Changes to a minibinder against a DUF4332 domain-containing protein

The target is a DUF4332 domain-containing protein from Cyanobacteriota.

Target sequence: MLVLPSHFSAEQSQLNQAGLNDWPSLAAQSDLALRRLARCGASEQRLIKLRGQARLISELGLEPEQAALLLYAGIASAAGLAEASPQQLLRQLGRLQRSLTGSAVATPDSTQVRAWIAAARRATGRPPN

Starting binder sequence: SEEEERAARNLIAFAEKHGEDLGISAEEDVEEFIRYLIAILRALSKTSSNFERIAEAVEEIIKERAQ

All structures and binding effects described here are predicted by computation, and none has been measured.

The first mutant carries F33A, in binder helix 2, and its predicted affinity is far lower than that of the starting design. F33 rests against target H7, whereas the alanine mutant cannot be placed on the target with confidence. Cutting the ring back to a methyl group probably leaves too little nonpolar surface beside the histidine.

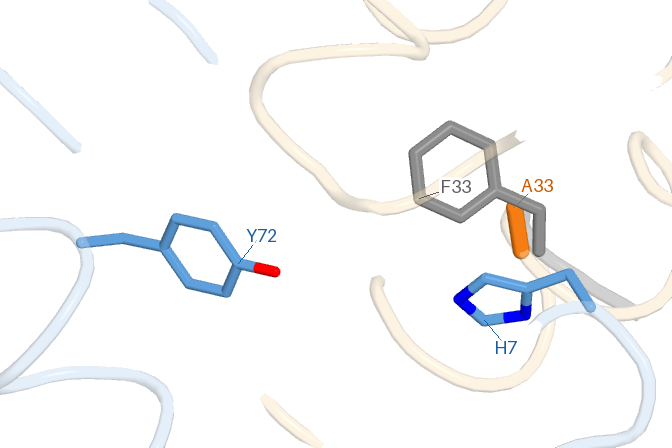
F33A near target H7 and Y72, with the old side chain in gray, the new one in orange and target residues in blue. Each close-up shows one of several predicted models, with close polar atoms joined by dashes; only those that persist from model to model count as bonds in the text.

I54T, in helix 3, is predicted to weaken binding greatly. I54 touches target V105, and with threonine no reliable pose emerges. Both residues are beta-branched, but threonine is shorter and carries a hydroxyl, which likely suits a valine neighbor poorly.

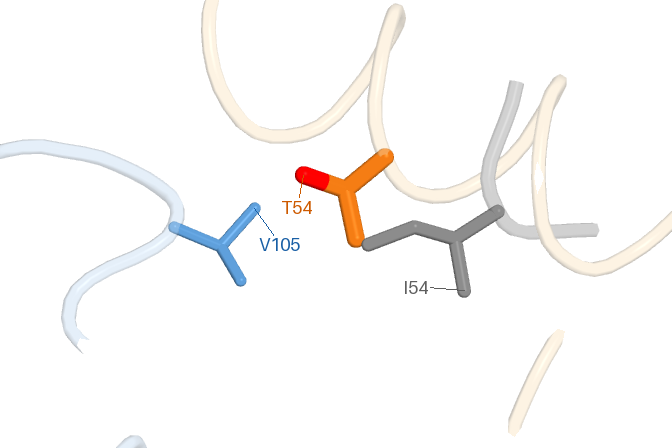
I54T beside target V105, laid onto the earlier design's pose.

With E32D, Y36I, A39E and F51Y together, predicted affinity decreases sharply. In the starting design, E32 and Y36 hold the target loop from P5 to H7, A39 grazes target E65, and F51 covers target V105 and A106. The mutant's pose is uncertain. A new carboxylate near E65 or the loss of the Y36 ring could hurt, but neither is tested alone.

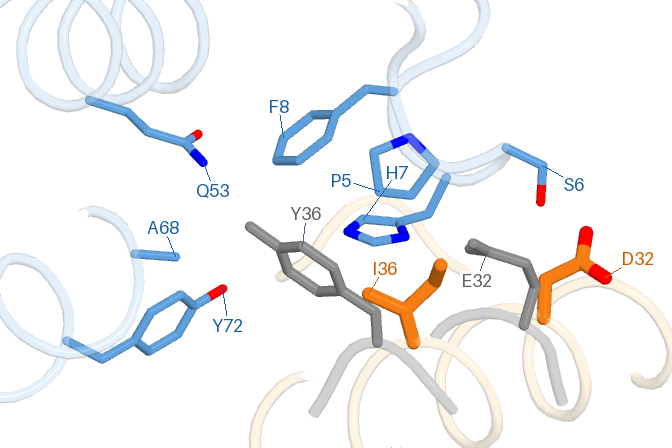
Y36I and E32D with target P5, S6, H7 and Y72, laid onto the earlier design's pose.

The mutant combining E32D, L37F, A39S and N50R also comes out far behind in the prediction, without a dependable pose. Aspartate shortens the side chain that hydrogen-bonds to the backbone of target S6, and arginine replaces the asparagine that bonds to the backbone of target V105. L37 and A39 had little contact to lose. The cause remains unresolved.

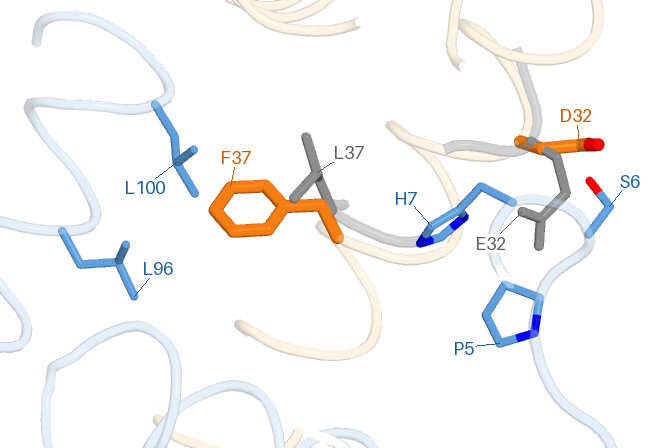
E32D and L37F with target S6, H7 and L100, laid onto the earlier design's pose.

F51L, in helix 3, is predicted to strengthen binding. Phenylalanine lay against target V105 and A106, while leucine only brushes V105. Elsewhere, binder L37 gains contact with target Y72, binder L44 reaches A106, and the hydrogen bond to the V105 backbone passes from binder N50 to S48. The smaller side chain may let neighboring residues settle more favorably. This mutant becomes the best design so far.

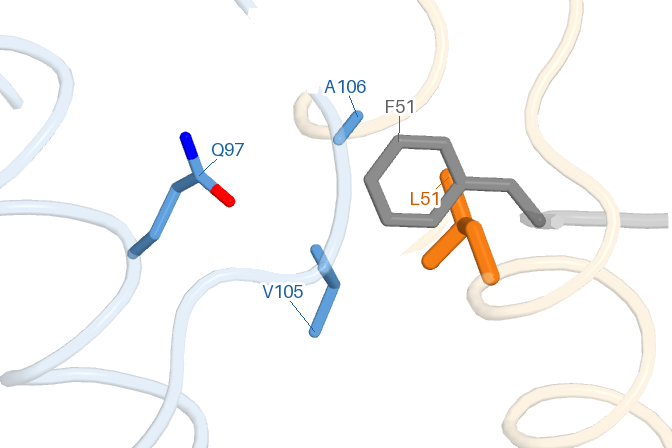
F51L with target Q97, V105 and A106.

Predicted affinity is much lower after A7Y, L37A, L44F and S48E, and the binding mode becomes uncertain. Binder L44 had nestled among target L69, L93, Q97, A106 and P108, where a rigid ring may not fit. The other changes enlarge a residue near target T101, trim the one touching Y72 and replace the serine bonded to V105, so the blame cannot be assigned.

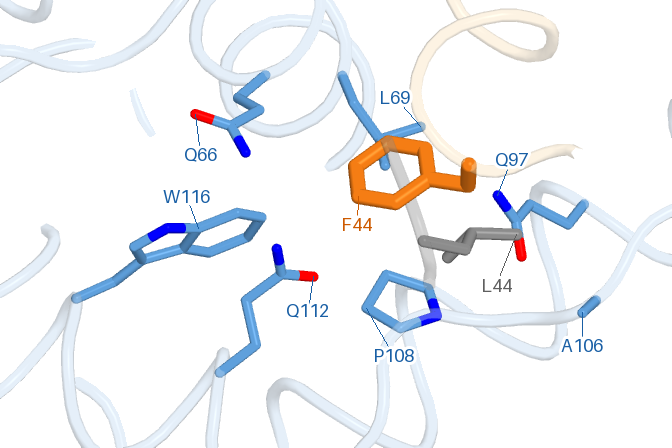
L44F among target L69, Q97, A106 and P108.

F14Y, in helix 1, leaves predicted affinity about the same and is not kept. Either ring lies against target L100, and the added hydroxyl finds no steady hydrogen-bond partner.

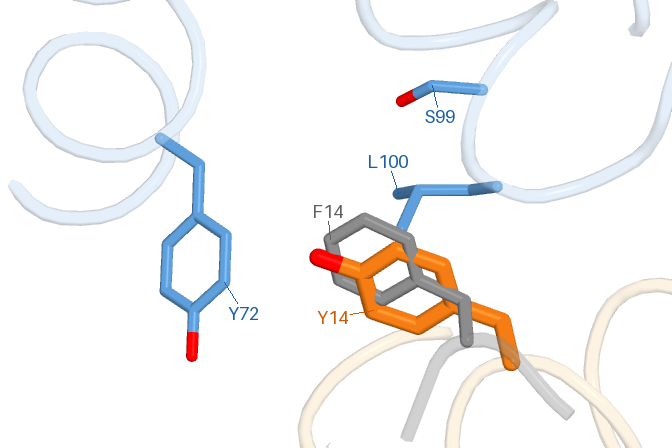
F14Y with target Y72, S99 and L100.

Predicted affinity increases with L22E, S25T, E32S and E56D. At the end of helix 1, E22 keeps leucine's backbone hydrogen bond to target R46 and adds a salt bridge to target K49. In helix 2, S32 gives up glutamate's contact with target P5 but hydrogen-bonds to both backbone and side chains of S6 and H7, while the backbone of binder F33 also bonds to H7. Positions 25 and 56 make no lasting target contact. Charge pairing and a closer fit to the loop are plausible contributors, and all four changes enter the best design so far.

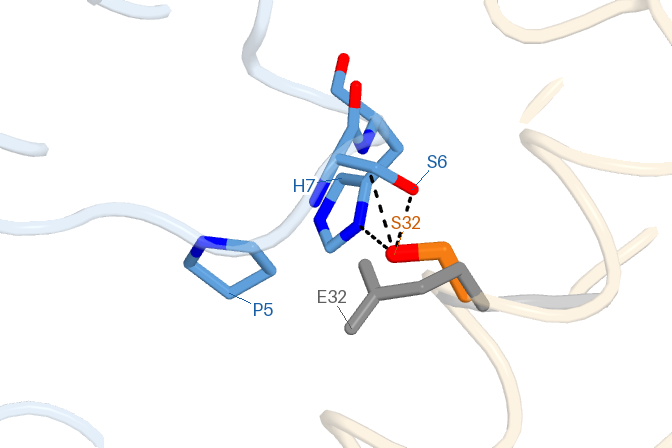
E32S beside target P5, S6 and H7.

A7I, E22Y, D29S and F33H together are predicted to weaken binding markedly. Binder I7 now touches target T101 and V105, S29 stays against H7, and H33 adds a hydrogen bond to Y72. However, Y22 trades the salt bridge for packing against target K49 and Y72, and binder L41 and A43 lose contact with Q97 and L69, respectively. The new contacts may come at the cost of how well helix 2 sits.

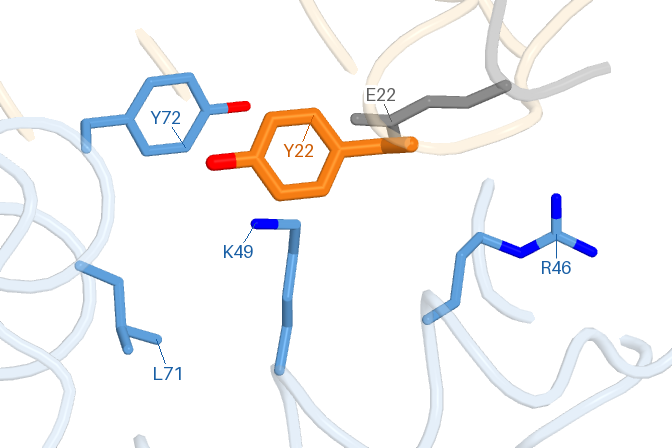
E22Y with target R46, K49 and Y72.

The next mutant, with L11F, F14M, L37Q and L51F, falls well behind in the prediction. Binder F11 covers target L100 and T101 but lacks leucine's backbone hydrogen bond to L100, and M14 shifts from L100 to S99. Q37 hydrogen-bonds to target Y72 and F51 rests on V105, while binder A43 loses its hold on L69 and Q112. A poorer fit around L100 is one possible explanation.

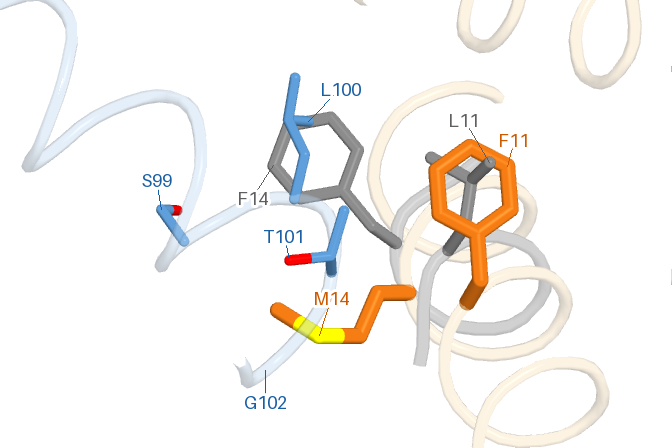
L11F and F14M with target S99, L100 and T101.

With E22A, F33Y, I40M and L51F, predicted affinity is again far lower. Y33 and M40 keep their predecessors' target partners, but A22 cannot form the salt bridge to target K49. Restoring F51 returns the hydrogen bond with the target V105 backbone from binder S48 to N50, and the bond from binder A43 to target Q112 disappears. The lost charge pair and the reversal of F51L may both matter.

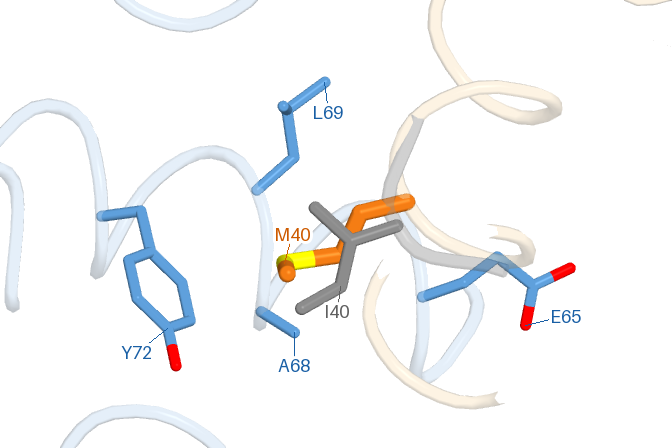
I40M against target E65, A68, L69 and Y72.

R9L, in helix 1, makes no appreciable difference to predicted affinity and is set aside. Neither side chain holds a steady contact with the target, which fits the indifference to losing this charge.

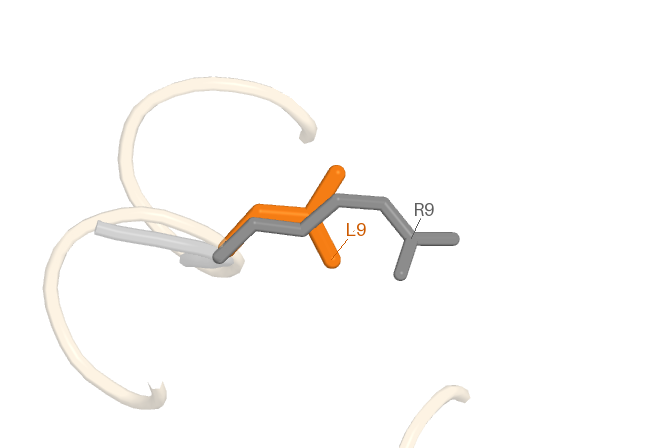
R9L, with no target residue close enough to be drawn.

Combining F14W, D29A, F33E and L44Y brings a large decrease in predicted affinity, and no trustworthy pose. The changes enlarge the ring at target L100, alter two neighbors of target H7 and put an aromatic group in the pocket by target L69 and P108. Crowding there, or a charge in place of the F33 ring, could each be costly.

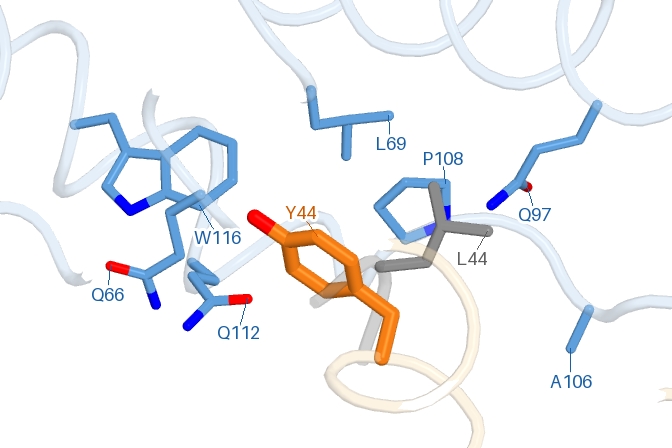
L44Y among target L69, Q97, P108 and W116.

A7I, F14Y, L37Y and L44K are likewise predicted to weaken binding severely, leaving the pose unresolved. F14Y was neutral alone, while I7 and Y37 add bulk near target T101 and Y72. Lysine at binder position 44 is a natural suspect, since it would bring a charge into a largely nonpolar pocket.

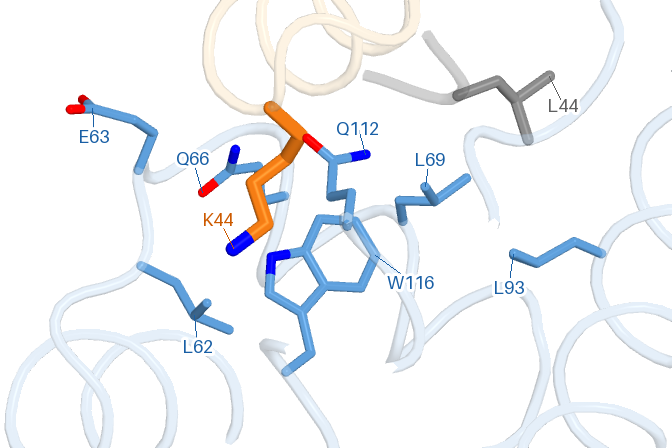
L44K with target Q66, L69, L93 and W116, laid onto the earlier design's pose.

For F14Q, F33Y, S45T and S48G, predicted affinity is much lower. Binder Q14 still touches target L100, Y33 adds a hydrogen bond to Y72, and T45 meets V105. G48, however, loses the serine's contacts with target V105 and A106, binder N10 shifts from T101 to the backbone of S99 and L100, and binder L11 no longer packs against L100. Helix 1 may sit less well, and glycine may loosen the binder's loop.

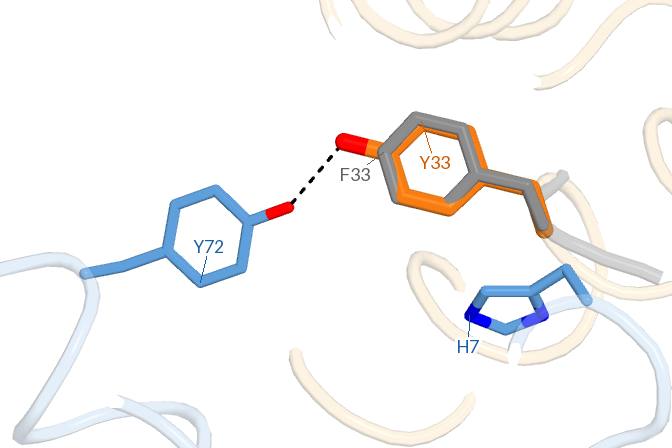
F33Y with target H7 and Y72.

The mutant with F14Y, F33V, L37F and S49P comes out ahead in the prediction. Binder F37 spans target Y72 and L100, where leucine reached only Y72, and Y14 touches S99 as well as L100. V33 stays against target H7 without the earlier backbone bond, and P49, in helix 3, has no steady target contact. Binder H18 now meets Y72 and E22 pairs with R46, although L11 packing on L100, L44 packing on A106 and the S48 bond to V105 are lost. A smaller residue at 33 may make room for the ring at 37, which could explain why L37F fared differently in an earlier combination, though no mutant isolates this. All four changes pass into the best design so far.

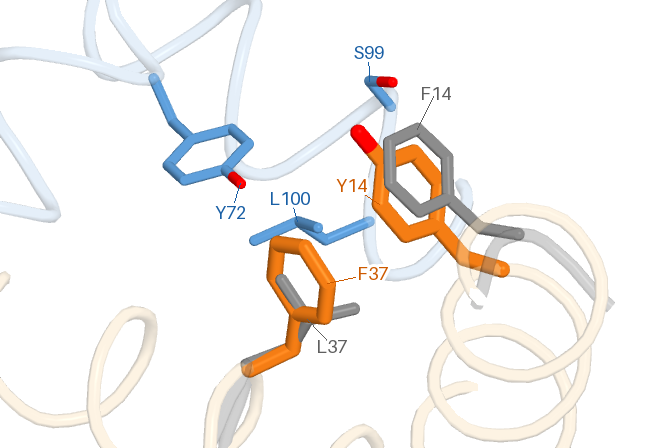
F14Y and L37F with target Y72, S99 and L100.

Predicted affinity is essentially unchanged by E22Q, so glutamate stays. Glutamine replaces the salt bridge to target R46 with a hydrogen bond, suggesting that a neutral polar partner can serve here too.

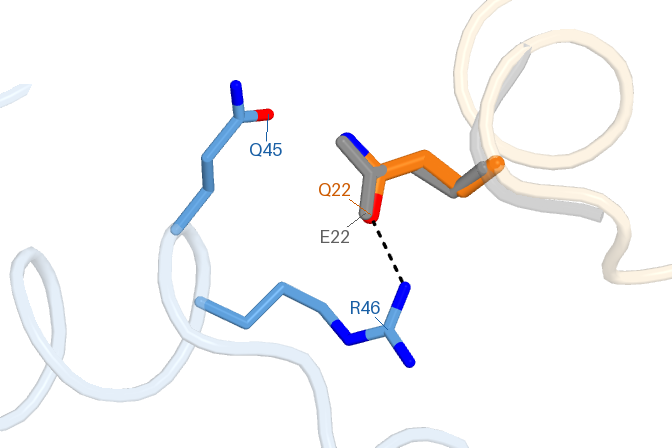
E22Q beside target Q45 and R46.

E22R, V33G, F37Y and L51F together lower predicted affinity steeply, and the mutant has no well-defined pose. Arginine would face the like charge of target R46, glycine removes the side chain at target H7, tyrosine adds a hydroxyl near Y72 and L100, and F51 undoes an earlier gain. Any of these could contribute.

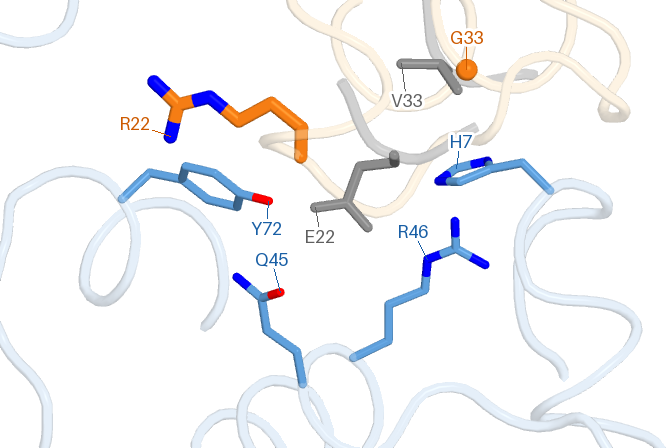
E22R and V33G with target H7, R46 and Y72, laid onto the earlier design's pose.

With E22P, S32Q, L41F and A43V, the design comes out far behind in the prediction and cannot be positioned reliably. Proline removes the charge that pairs with target R46, and glutamine replaces the compact serine bonded to S6 and H7. Binder L41 lay against target Q97, L100, T101 and V105, and A43 against E65, Q66 and L69, so larger residues may crowd both sites.

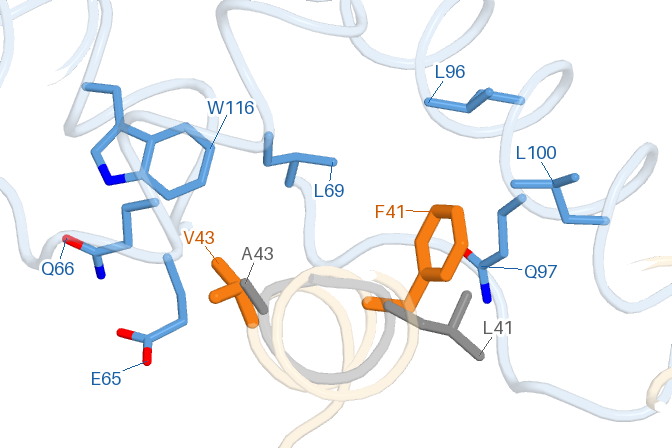
L41F and A43V with target E65, Q66, L69, Q97 and L100.

The best design overall carries F14Y, L22E, S25T, E32S, F33V, L37F, S49P, F51L and E56D. Its predicted affinity is far higher than that of the starting design, and its interface is modelled with confidence.

Final binder sequence: SEEEERAARNLIAYAEKHGEDEGITAEEDVESVIRYFIAILRALSKTSPNLERIADAVEEIIKERAQ

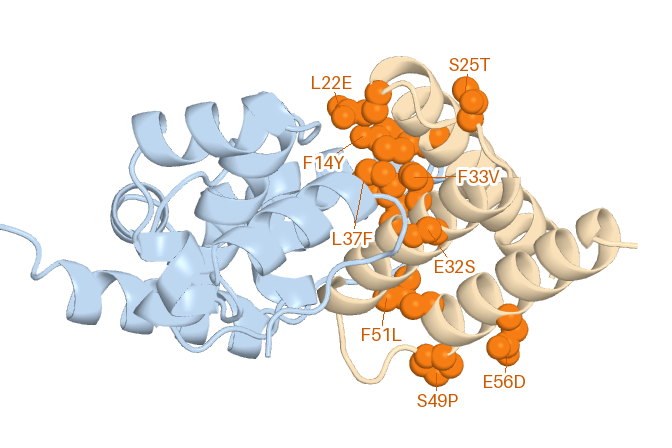
The whole final complex, with the target in pale blue, the binder in pale orange and side chains that differ from the start as orange spheres.

The predictions favor a binder whose helix 2 lays nonpolar side chains across the target: F37 between target Y72 and L100, I40 on A68, L69 and Y72, L41 on L100 and V105, a small A43 by Q66, and L44 in the pocket formed by L69, L93 and P108. At the target's S6 and H7 loop, they favor a short hydrogen-bonding residue at binder position 32, a nonpolar side chain larger than alanine at 33, and the retained ring of Y36.

Around this core, the favored design has phenylalanine or tyrosine at binder position 14 against target L100, backbone hydrogen bonds to L100 and T101 from binder L11 and N10, and glutamate or glutamine at 22 facing target R46. Near target V105 and A106, leucine is preferred to phenylalanine at 51, and isoleucine to threonine at 54.

The clearest changes to avoid are alanine at binder position 33 and threonine at 54, each predicted to be very costly alone. Aromatic or charged residues at 44, added bulk at 41 and 43, and arginine at 22 also appear unfavorable, though they were tried only alongside other changes. Extra contacts do not by themselves mean higher predicted affinity, since several mutants gain them while disturbing the fit elsewhere.